A tyrosine on a loop, offering both an aromatic ring and a hydroxyl group, is the most distinctive residue of this site on a ribonuclease HI family protein from Candidatus Troglogloeales. Its partner here is a minibinder of 73 residues. All structures and binding outcomes below are computed predictions, and none comes from an assay.

Target sequence: MAKLSIYTDGASRNNPGEASIGVVIKNERAETIETLSEYLGIATNNVAEYTALIRALEEARKHRPQEIDFYLDSQLVVRQMTGEYKVKHPGIIPLVQKAQQLRRQWPEGAVRFHYIPRRENSEADALANEAIDKNTKRV

Starting binder: QSRRMTRREYERARRLYYESLRALRELRAAIAASSGPSSERAELDAEYDEMLRADIRLHGRKMLRYRLQLRAQ

Computed backbone of the complex, before any changes:
């Protein structure tokens, strides 16, 4: 497979609160080939956003893409991953390090990160909310 | 909060709580010392400020939970 387009979202109700991830993996024909909808327990939104990215990178390996375009609705995460915003906070450093470790399984320049407005990330957002809704309704 | 929090978990939460407070203070001082960041940088700083505040709330709740757990013993 030549290229994947991956949409990720991390959610946290009340931030911090009940948290989850949503991931949509699409091929070059814009067809969805994989989704993730996973509950995380209590976490911050930023932890959820990085967790969605890490899980998406782990799952992307199974498709053996040559290139990946990631789409996220967090400017902070995008700029932290590109190095345009310095990461100093110890609570986030391990997550960024893990994401970068996974990313380096691809050649430099093969994995790109793009900011998109929340309204353009609705599929991933729905999956994240679904995971929280399913967990909280059982309680 | 059905599972009891360990002392090591409390100590980690306390460390992250105070590190988040320090990071927030440093961020706000840097913003105050700047000659006016771009609108993009200002949005990034605001998102980071919110992240740090959320961390403070999370770890503060964990610290309180542990203290209440000790009183219930």
């Amino acid at each position: 497979m030549a290229k994947l387009s991956i949409y990720t979202d991390g959610a946290s109700r009340n931030n911090p609160g009940e948290a989850s991830i949503g991931v949509v993996i699409k091929n070059e024909r814009a067809e969805t080939i994989e989704t993730l909808s996973e509950y995380l327990g209590i976490a911050t939104n930023n932890v959820a956003e990085y967790t969605a990215l890490i899980r998406a990178l782990e799952e992307a390996r199974k498709h053996r893409p040559q290139e990946i375009d990631f789409y996220l609705d967090s400017q902070l995460v995008v700029r932290q991953m590109t190095g345009e915003y310095k990461v100093k906070h110890p609570g986030i450093i391990p997550l960024v390090q893990k994401a970068q470790q996974l990313r380096r399984q691809w050649p430099e320049g093969a994995v790109r990160f793009h900011y998109i407005p929340r309204r353009e990330n609705s599929e991933a957002d729905a999956l994240a909310n679904e995971a929280i809704d399913k967990n909280t309704k059982r309680v | 909060q059905s599972r009891r929090m360990t002392r090591r978990e409390y100590e980690r939460a306390r460390r992250l709580y105070y590190e988040s407070l320090r990071a927030l203070r440093e961020l706000r001082a840097a913003i105050a010392a700047s000659s006016g960041p771009s609108s993009e940088r200002a949005e990034l700083d605001a998102e980071y400020d919110e992240m740090l505040r959320a961390d403070i709330r999370l770890h503060g709740r964990k610290m309180l939970r542990y203290r209440l757990q000790l009183r219930a013993q």

The binder's second helix supplies most of the starting interface, running from that tyrosine, target Tyr85, past target Leu76 and His89 to target Asn15 and Pro16. Its first helix adds contacts with target His89 and Pro90. Mutations are always in the binder, and each design is built from and compared with the best design so far.

## Design 1: Ala54Phe

Ala54Phe enlarges a small residue that rests against target Asn15 and Thr44. The variant is predicted to lower affinity. The ring keeps target Asn15 but trades Thr44 for Pro16, while binder Asp55 gains a hydrogen bond to target Thr44. The space between these loops probably accommodates a methyl group more easily than a ring.

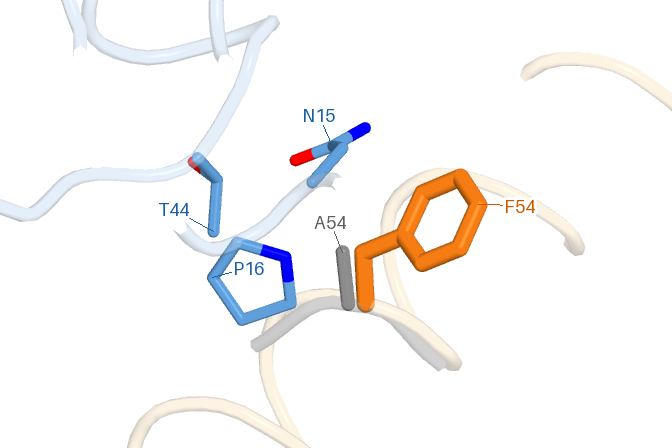
Ala54Phe is shown with the old side chain in gray, the new one in orange, and target Asn15, Pro16 and Thr44 in blue. The close-ups each come from a single predicted structure, whose polar contacts are dashed; the text follows the consensus of the predictions, so the two can differ.

## Design 2: Positions 45, 50, 57 and 58

This design combines Asp45Lys, Glu50Asp, Arg57Phe and Leu58Ile. Originally, Asp45 hydrogen-bonds to target Tyr85, Glu50 grazes target Asn15, Arg57 bonds to that asparagine's backbone, and both Arg57 and Leu58 touch target Pro16. The resulting binder is predicted to stick far worse than the starting one. It cannot be placed reliably on the target. Losing hydrogen bonds may contribute, but this design cannot separate the mutations.

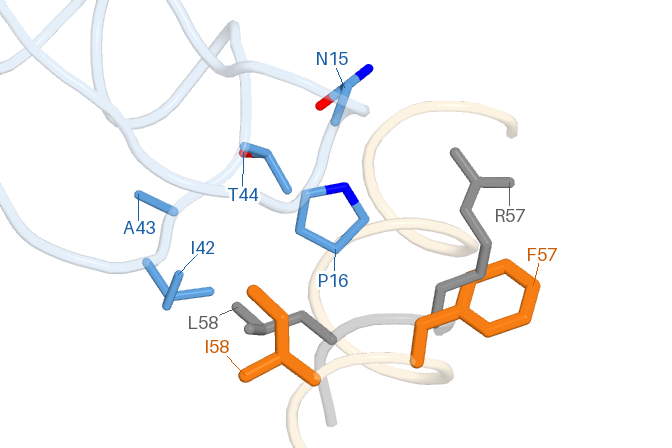
Leu58Ile and Arg57Phe appear with target Asn15, Pro16, Ile42, Ala43 and Thr44.

## Design 3: Positions 44, 47, 55 and 58

Leu44Phe, Glu47Leu, Asp55His and Leu58Met come together. Leu44 nestles among target Gln75, Leu76, Arg79 and Tyr85, and Glu47 hydrogen-bonds to target Ser74 and the Leu76 backbone. Asp55 bonds to target His89, while Leu58 covers target Pro16 and Thr44. As modeled, the combination greatly impairs binding. No dependable arrangement emerges, perhaps partly because leucine cannot replace the glutamate's hydrogen bonds.

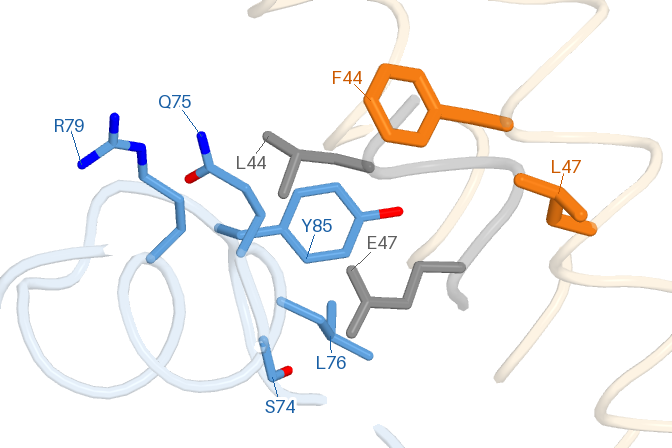
Leu44Phe and Glu47Leu are overlaid on the earlier pose beside target Ser74, Gln75, Leu76, Arg79 and Tyr85.

## Design 4: Glu50Asp

Glu50Asp, now alone, shortens a side chain that only brushes target Asn15. The prediction is a large drop in affinity, with no well-defined complex. So faint a contact does not explain this, although aspartate's weaker preference for helices might. This mutation could have been enough to account for design 2.

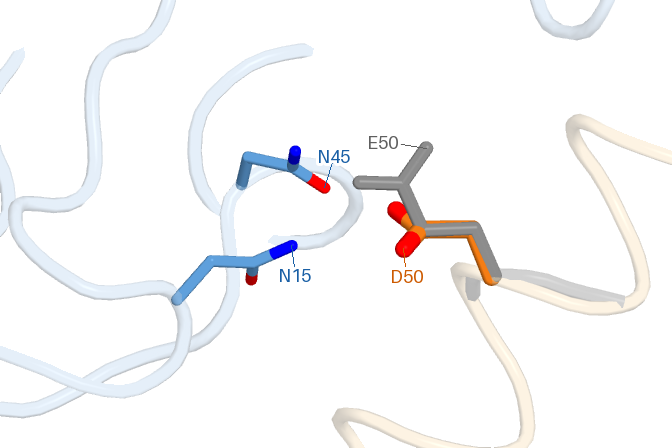
Glu50Asp is shown near target Asn15 and Asn45.

## Design 5: Glu47Pro

Glu47Pro replaces the glutamate that bonds to target Ser74 and the Leu76 backbone. This binder is expected to hold the target far less well than the starting design, and its position is uncertain. Proline removes the carboxylate and also lacks the backbone NH that a helix needs, so either lost bonds or a distorted helix could be responsible.

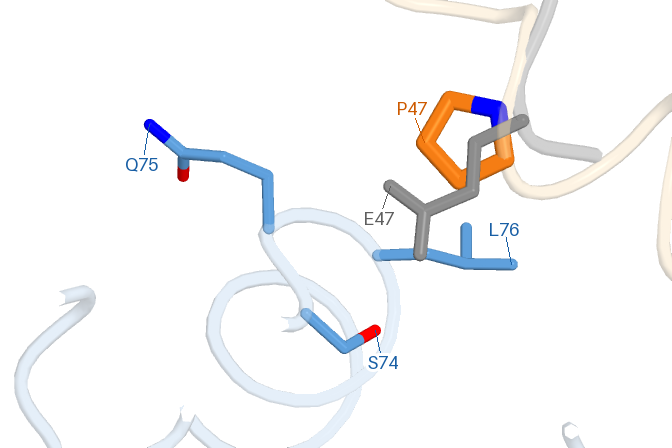
Glu47Pro is overlaid on the earlier pose with target Ser74, Gln75 and Leu76.

## Design 6: Arg41Ala

Arg41Ala trims an arginine that just reaches target Tyr85. In the model, this appears to impair binding. The variant has no trustworthy placement, and the marginal original contact offers little explanation.

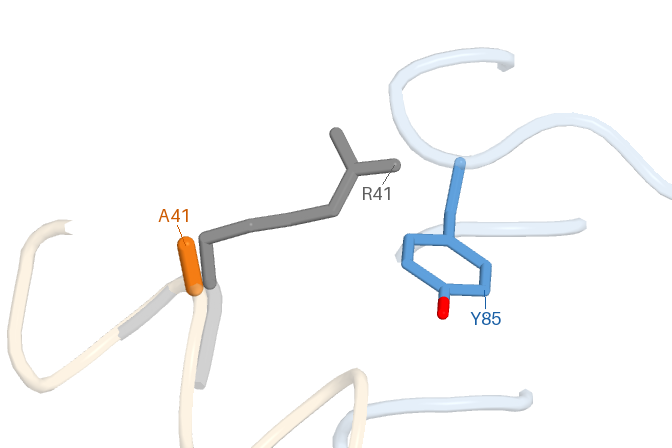
Arg41Ala is shown beside target Tyr85.

## Design 7: Asp45Tyr

Asp45Tyr puts an aromatic ring where aspartate hydrogen-bonds to target Tyr85. The variant is predicted to enhance affinity greatly. The new tyrosine lies against target Tyr85, and binder Tyr48 gains contact with target Val87, although binder Asp55 loses its bond to target His89. Burying ring surface plausibly pays more than a hydrogen bond that competes with water. This becomes the best design so far, and Tyr45 is carried forward.

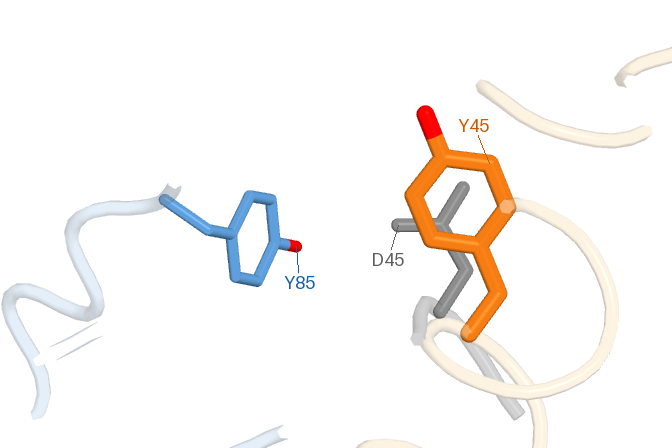
Asp45Tyr is shown beside target Tyr85.

## Design 8: Positions 40, 44, 47 and 50

The mutations are Glu40Lys, Leu44Ile, Glu47Ile and Glu50Gln. Glu40 forms a salt bridge with target Arg79, which Leu44 also touches. Glu47 now bonds to target Ser74 and the backbones of Gln75 and Leu76, while Glu50 skims target Asn15. The binder is predicted to stick far worse than the best design so far. Its contacts are unresolved, but charge repulsion, lost hydrogen bonds and beta-branched side chains in a helix are all plausible costs.

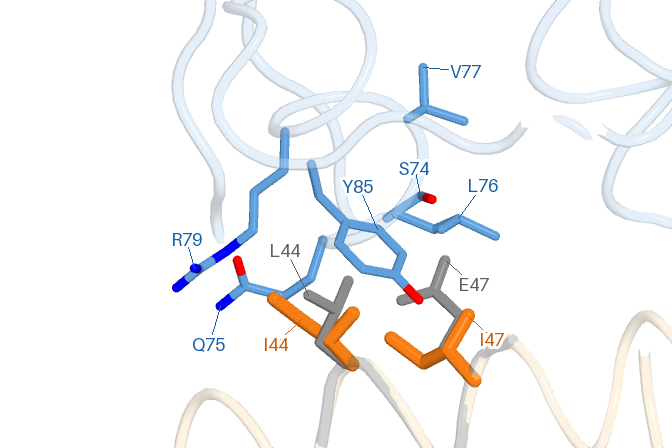
Leu44Ile and Glu47Ile are overlaid on the earlier pose near target Ser74, Gln75, Leu76, Arg79 and Tyr85.

## Design 9: Positions 27, 48, 51 and 54

Here the mutations are Leu27Met, Tyr48Arg, Met51Leu and Ala54Thr. Leu27 grazes target Tyr85, Tyr48 covers target Leu76, Tyr85 and Val87, Met51 reaches target Asn46, Leu76 and Ile92, and Ala54 meets target Asn15 and Thr44. Modeled together, they severely impair binding, leaving no credible docked structure. Putting a charged arginine on a largely nonpolar patch is one possible cause.

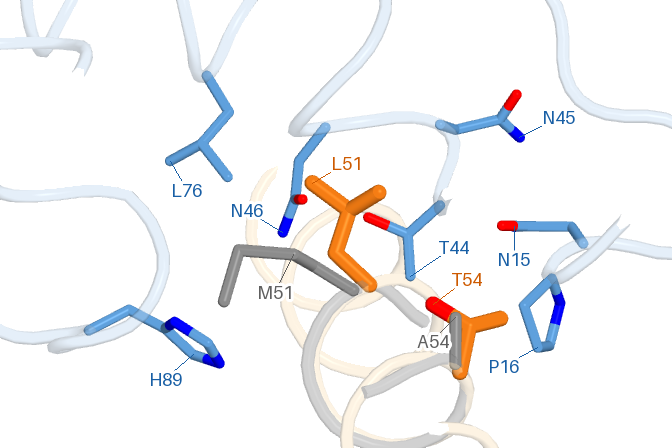
Met51Leu and Ala54Thr appear with target residues including Asn15, Thr44, Asn46 and Leu76.

## Design 10: Met51Asn

Met51Asn puts a short amide in place of the methionine touching target Asn46, Leu76 and Ile92. Computed affinity falls sharply. The asparagine hydrogen-bonds to target Asn46 but reaches neither of the other two. Binder Asp55 regains its bond to target His89, and binder Tyr48 loses target Val87. In this setting, the new polar contacts apparently cannot repay the lost hydrophobic packing.

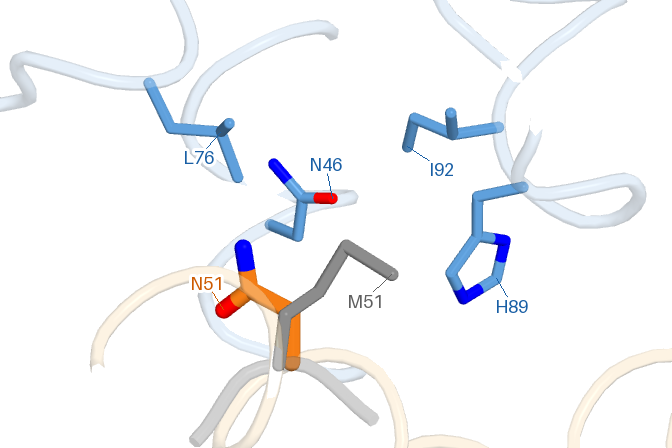
Met51Asn is shown with target Asn46, Leu76, His89 and Ile92.

## Design 11: Positions 19, 44, 47 and 54

This design carries Glu19Arg, Leu44Val, Glu47Ala and Ala54Ser. Glu19 leans on target Pro90, Leu44 and Glu47 both engage target Leu76 and its neighbors, and Ala54 sits by target Asn15 and Thr44. The binder is expected to attach far more weakly than the best design so far. No reliable geometry results. The shorter side chains at 44 and 47 may give up packing and hydrogen bonds together.

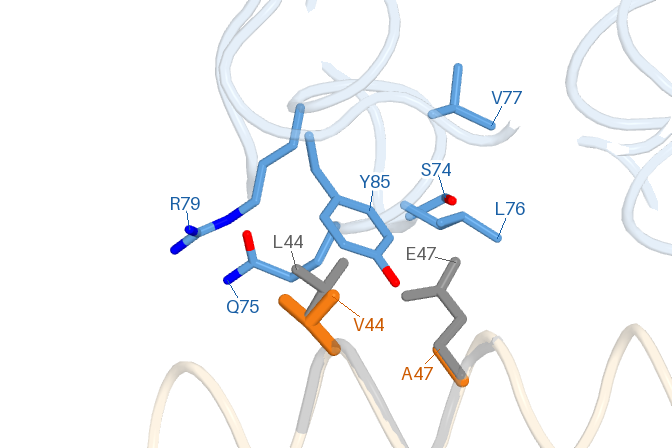
Leu44Val and Glu47Ala are overlaid on the earlier pose near target Ser74, Gln75, Leu76, Arg79 and Tyr85.

## Design 12: Positions 16, 19, 41 and 47

Leu16Lys, Glu19Tyr, Arg41Ile and Glu47Gly are combined. Leu16 and Glu19 touch target Pro90, Arg41 lies near the like-charged target Arg79, and Glu47 bonds to target Ser74 through Leu76. Modeling indicates greatly impaired binding. The binder sits differently, with Ile41 against target Thr51 and Leu95, Tyr19 grazing target Ile93, and no lasting contact from Lys16 or Gly47. The mutations seem to remove too much of what holds the original orientation.

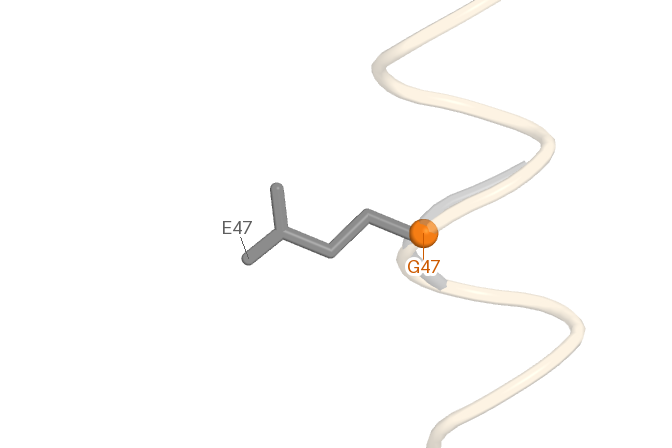
Glu47Gly is shown with the old binder laid onto the new pose, with no target residue close enough to draw.

## Design 13: Positions 21, 30, 51 and 55

The mutations are Leu21Gln, Ala30Glu, Met51Asn and Asp55Met. Leu21 and Ala30 have no consistent target contact, Met51 touches target Asn46, Leu76 and Ile92, and Asp55 only brushes target Thr44 and His89. The variant is predicted to enhance affinity.

Gln21 makes no lasting contact, but Glu30 lies against target Tyr85 and hydrogen-bonds to it. Asn51 bonds to the backbone of target Asn46, and Met55 settles against target Thr44, His89 and Ile92. Binder Arg41 now rests on target Tyr85, while binder Leu44, Tyr45 and Tyr48 lose target Gln75, Tyr85 and Val87, respectively.

Compare design 10, where Met51Asn alone is costly. Met55 may restore the hydrophobic cover over target Ile92, freeing position 51 for a polar role, but Glu30 could also supply the gain. All four mutations are carried forward in the new best design so far.

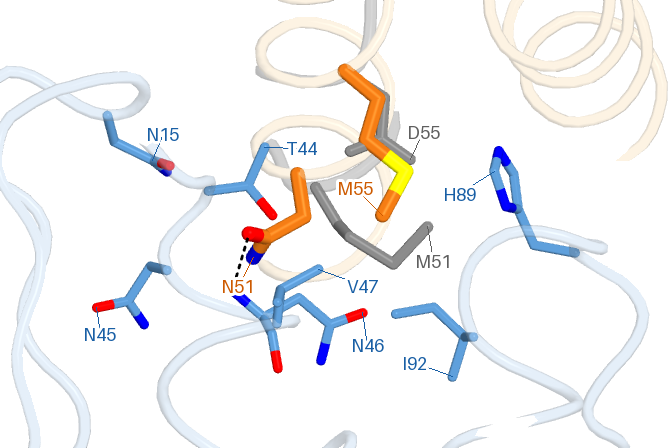
Met51Asn and Asp55Met appear with target residues including Thr44, Asn46, His89 and Ile92.

## Design 14: Positions 26, 44, 47 and 58

This design introduces Glu26Ile, Leu44Asp, Glu47Leu and Leu58His. Glu26 has no regular target partner, Leu44 touches target Leu76, Arg79 and Tyr85, Glu47 bonds to target Ser74 through Leu76, and Leu58 meets target Pro16 and Ala43. The binder is predicted to stick far worse than the best design so far and cannot be positioned with confidence. Exchanging nonpolar and charged character at 44 and 47 probably mismatches both surroundings.

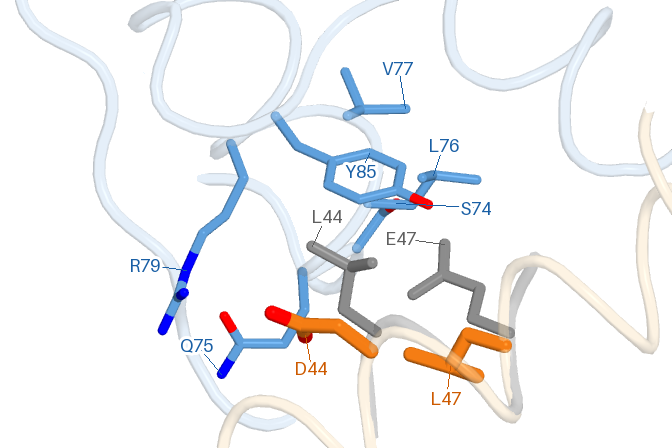
Glu47Leu and Leu44Asp are overlaid on the earlier pose near target Ser74, Gln75, Leu76, Arg79 and Tyr85.

## Design 15: Positions 30, 43, 47 and 51

Glu30Lys, Glu43Gln, Glu47Arg and Asn51Gln are made together. Glu30 bonds to target Tyr85, Glu43 skims target Gln75 and Tyr115, Glu47 bonds to target Ser74 through Leu76, and Asn51 bonds to target Asn46. As modeled, binding is severely impaired, with no clear arrangement. One likely factor is that arginine's side chain donates hydrogen bonds where glutamate accepts them.

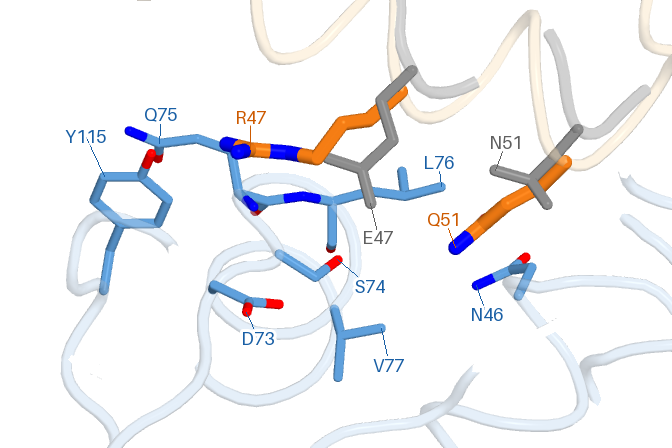
Glu47Arg and Asn51Gln are overlaid on the earlier pose near target Asn46, Ser74, Gln75 and Leu76.

## Design 16: Tyr48Glu

Tyr48Glu replaces the ring lying against target Leu76 and Tyr85. The variant is predicted to lower affinity. Glutamate keeps both contacts and adds a hydrogen bond to target Tyr85. Binder Glu40, Leu44 and Leu58 gain packing, but binder Glu30 and Asn51 lose their bonds to target Tyr85 and the Asn46 backbone. Those losses, and a charge beside a nonpolar leucine, may outweigh the gains.

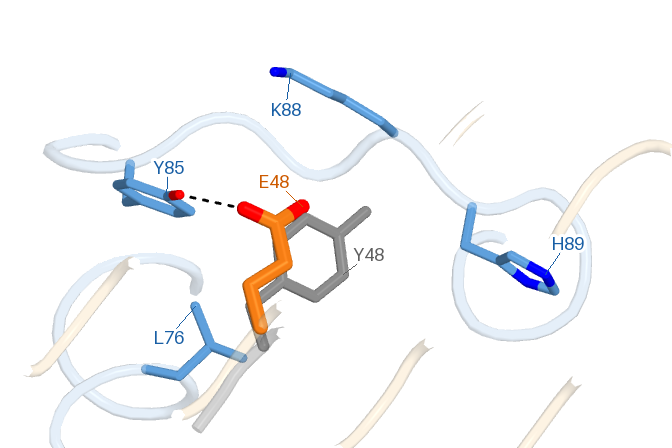
Tyr48Glu is shown with target Leu76, Tyr85, Lys88 and His89.

## The resulting binder

Design 13 is the best overall, with a confidently modeled interface and far better predicted binding than the start. It carries Leu21Gln, Ala30Glu, Asp45Tyr, Met51Asn and Asp55Met.

Final binder: QSRRMTRREYERARRLYYESQRALRELRAEIAASSGPSSERAELYAEYDENLRAMIRLHGRKMLRYRLQLRAQ

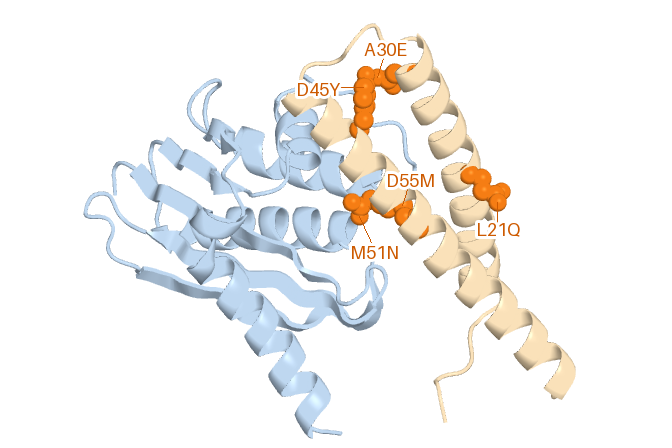
The whole final complex shows the target in pale blue and the binder in pale orange, with side chains that differ from the start as orange spheres.

## What this target wants

The predictions favor nonpolar and aromatic side chains around target Leu76 and Tyr85, supplied by binder Leu44 and Tyr48, although Leu44 is never changed alone. Tyrosine at binder position 45 gives the only gain traceable to one mutation, even though its direct contact is absent from the final model.

They also favor hydrogen bonds to the target's backbone, especially from binder Glu47 at target Ser74 through Leu76. Every design replacing it fares far worse, though only proline is tried alone. Binder Asn51 is favored as part of a set that includes Met55 over target His89 and Ile92 and Glu30 beside target Tyr85. Without that set, methionine does far better at 51.

The predictions disfavor a bulky ring at binder position 54, glutamate at 48, proline at 47, and leaving target Ile92 uncovered. They also favor keeping binder Arg41 over alanine and Glu50 over aspartate, so a faint contact does not make a position free to change.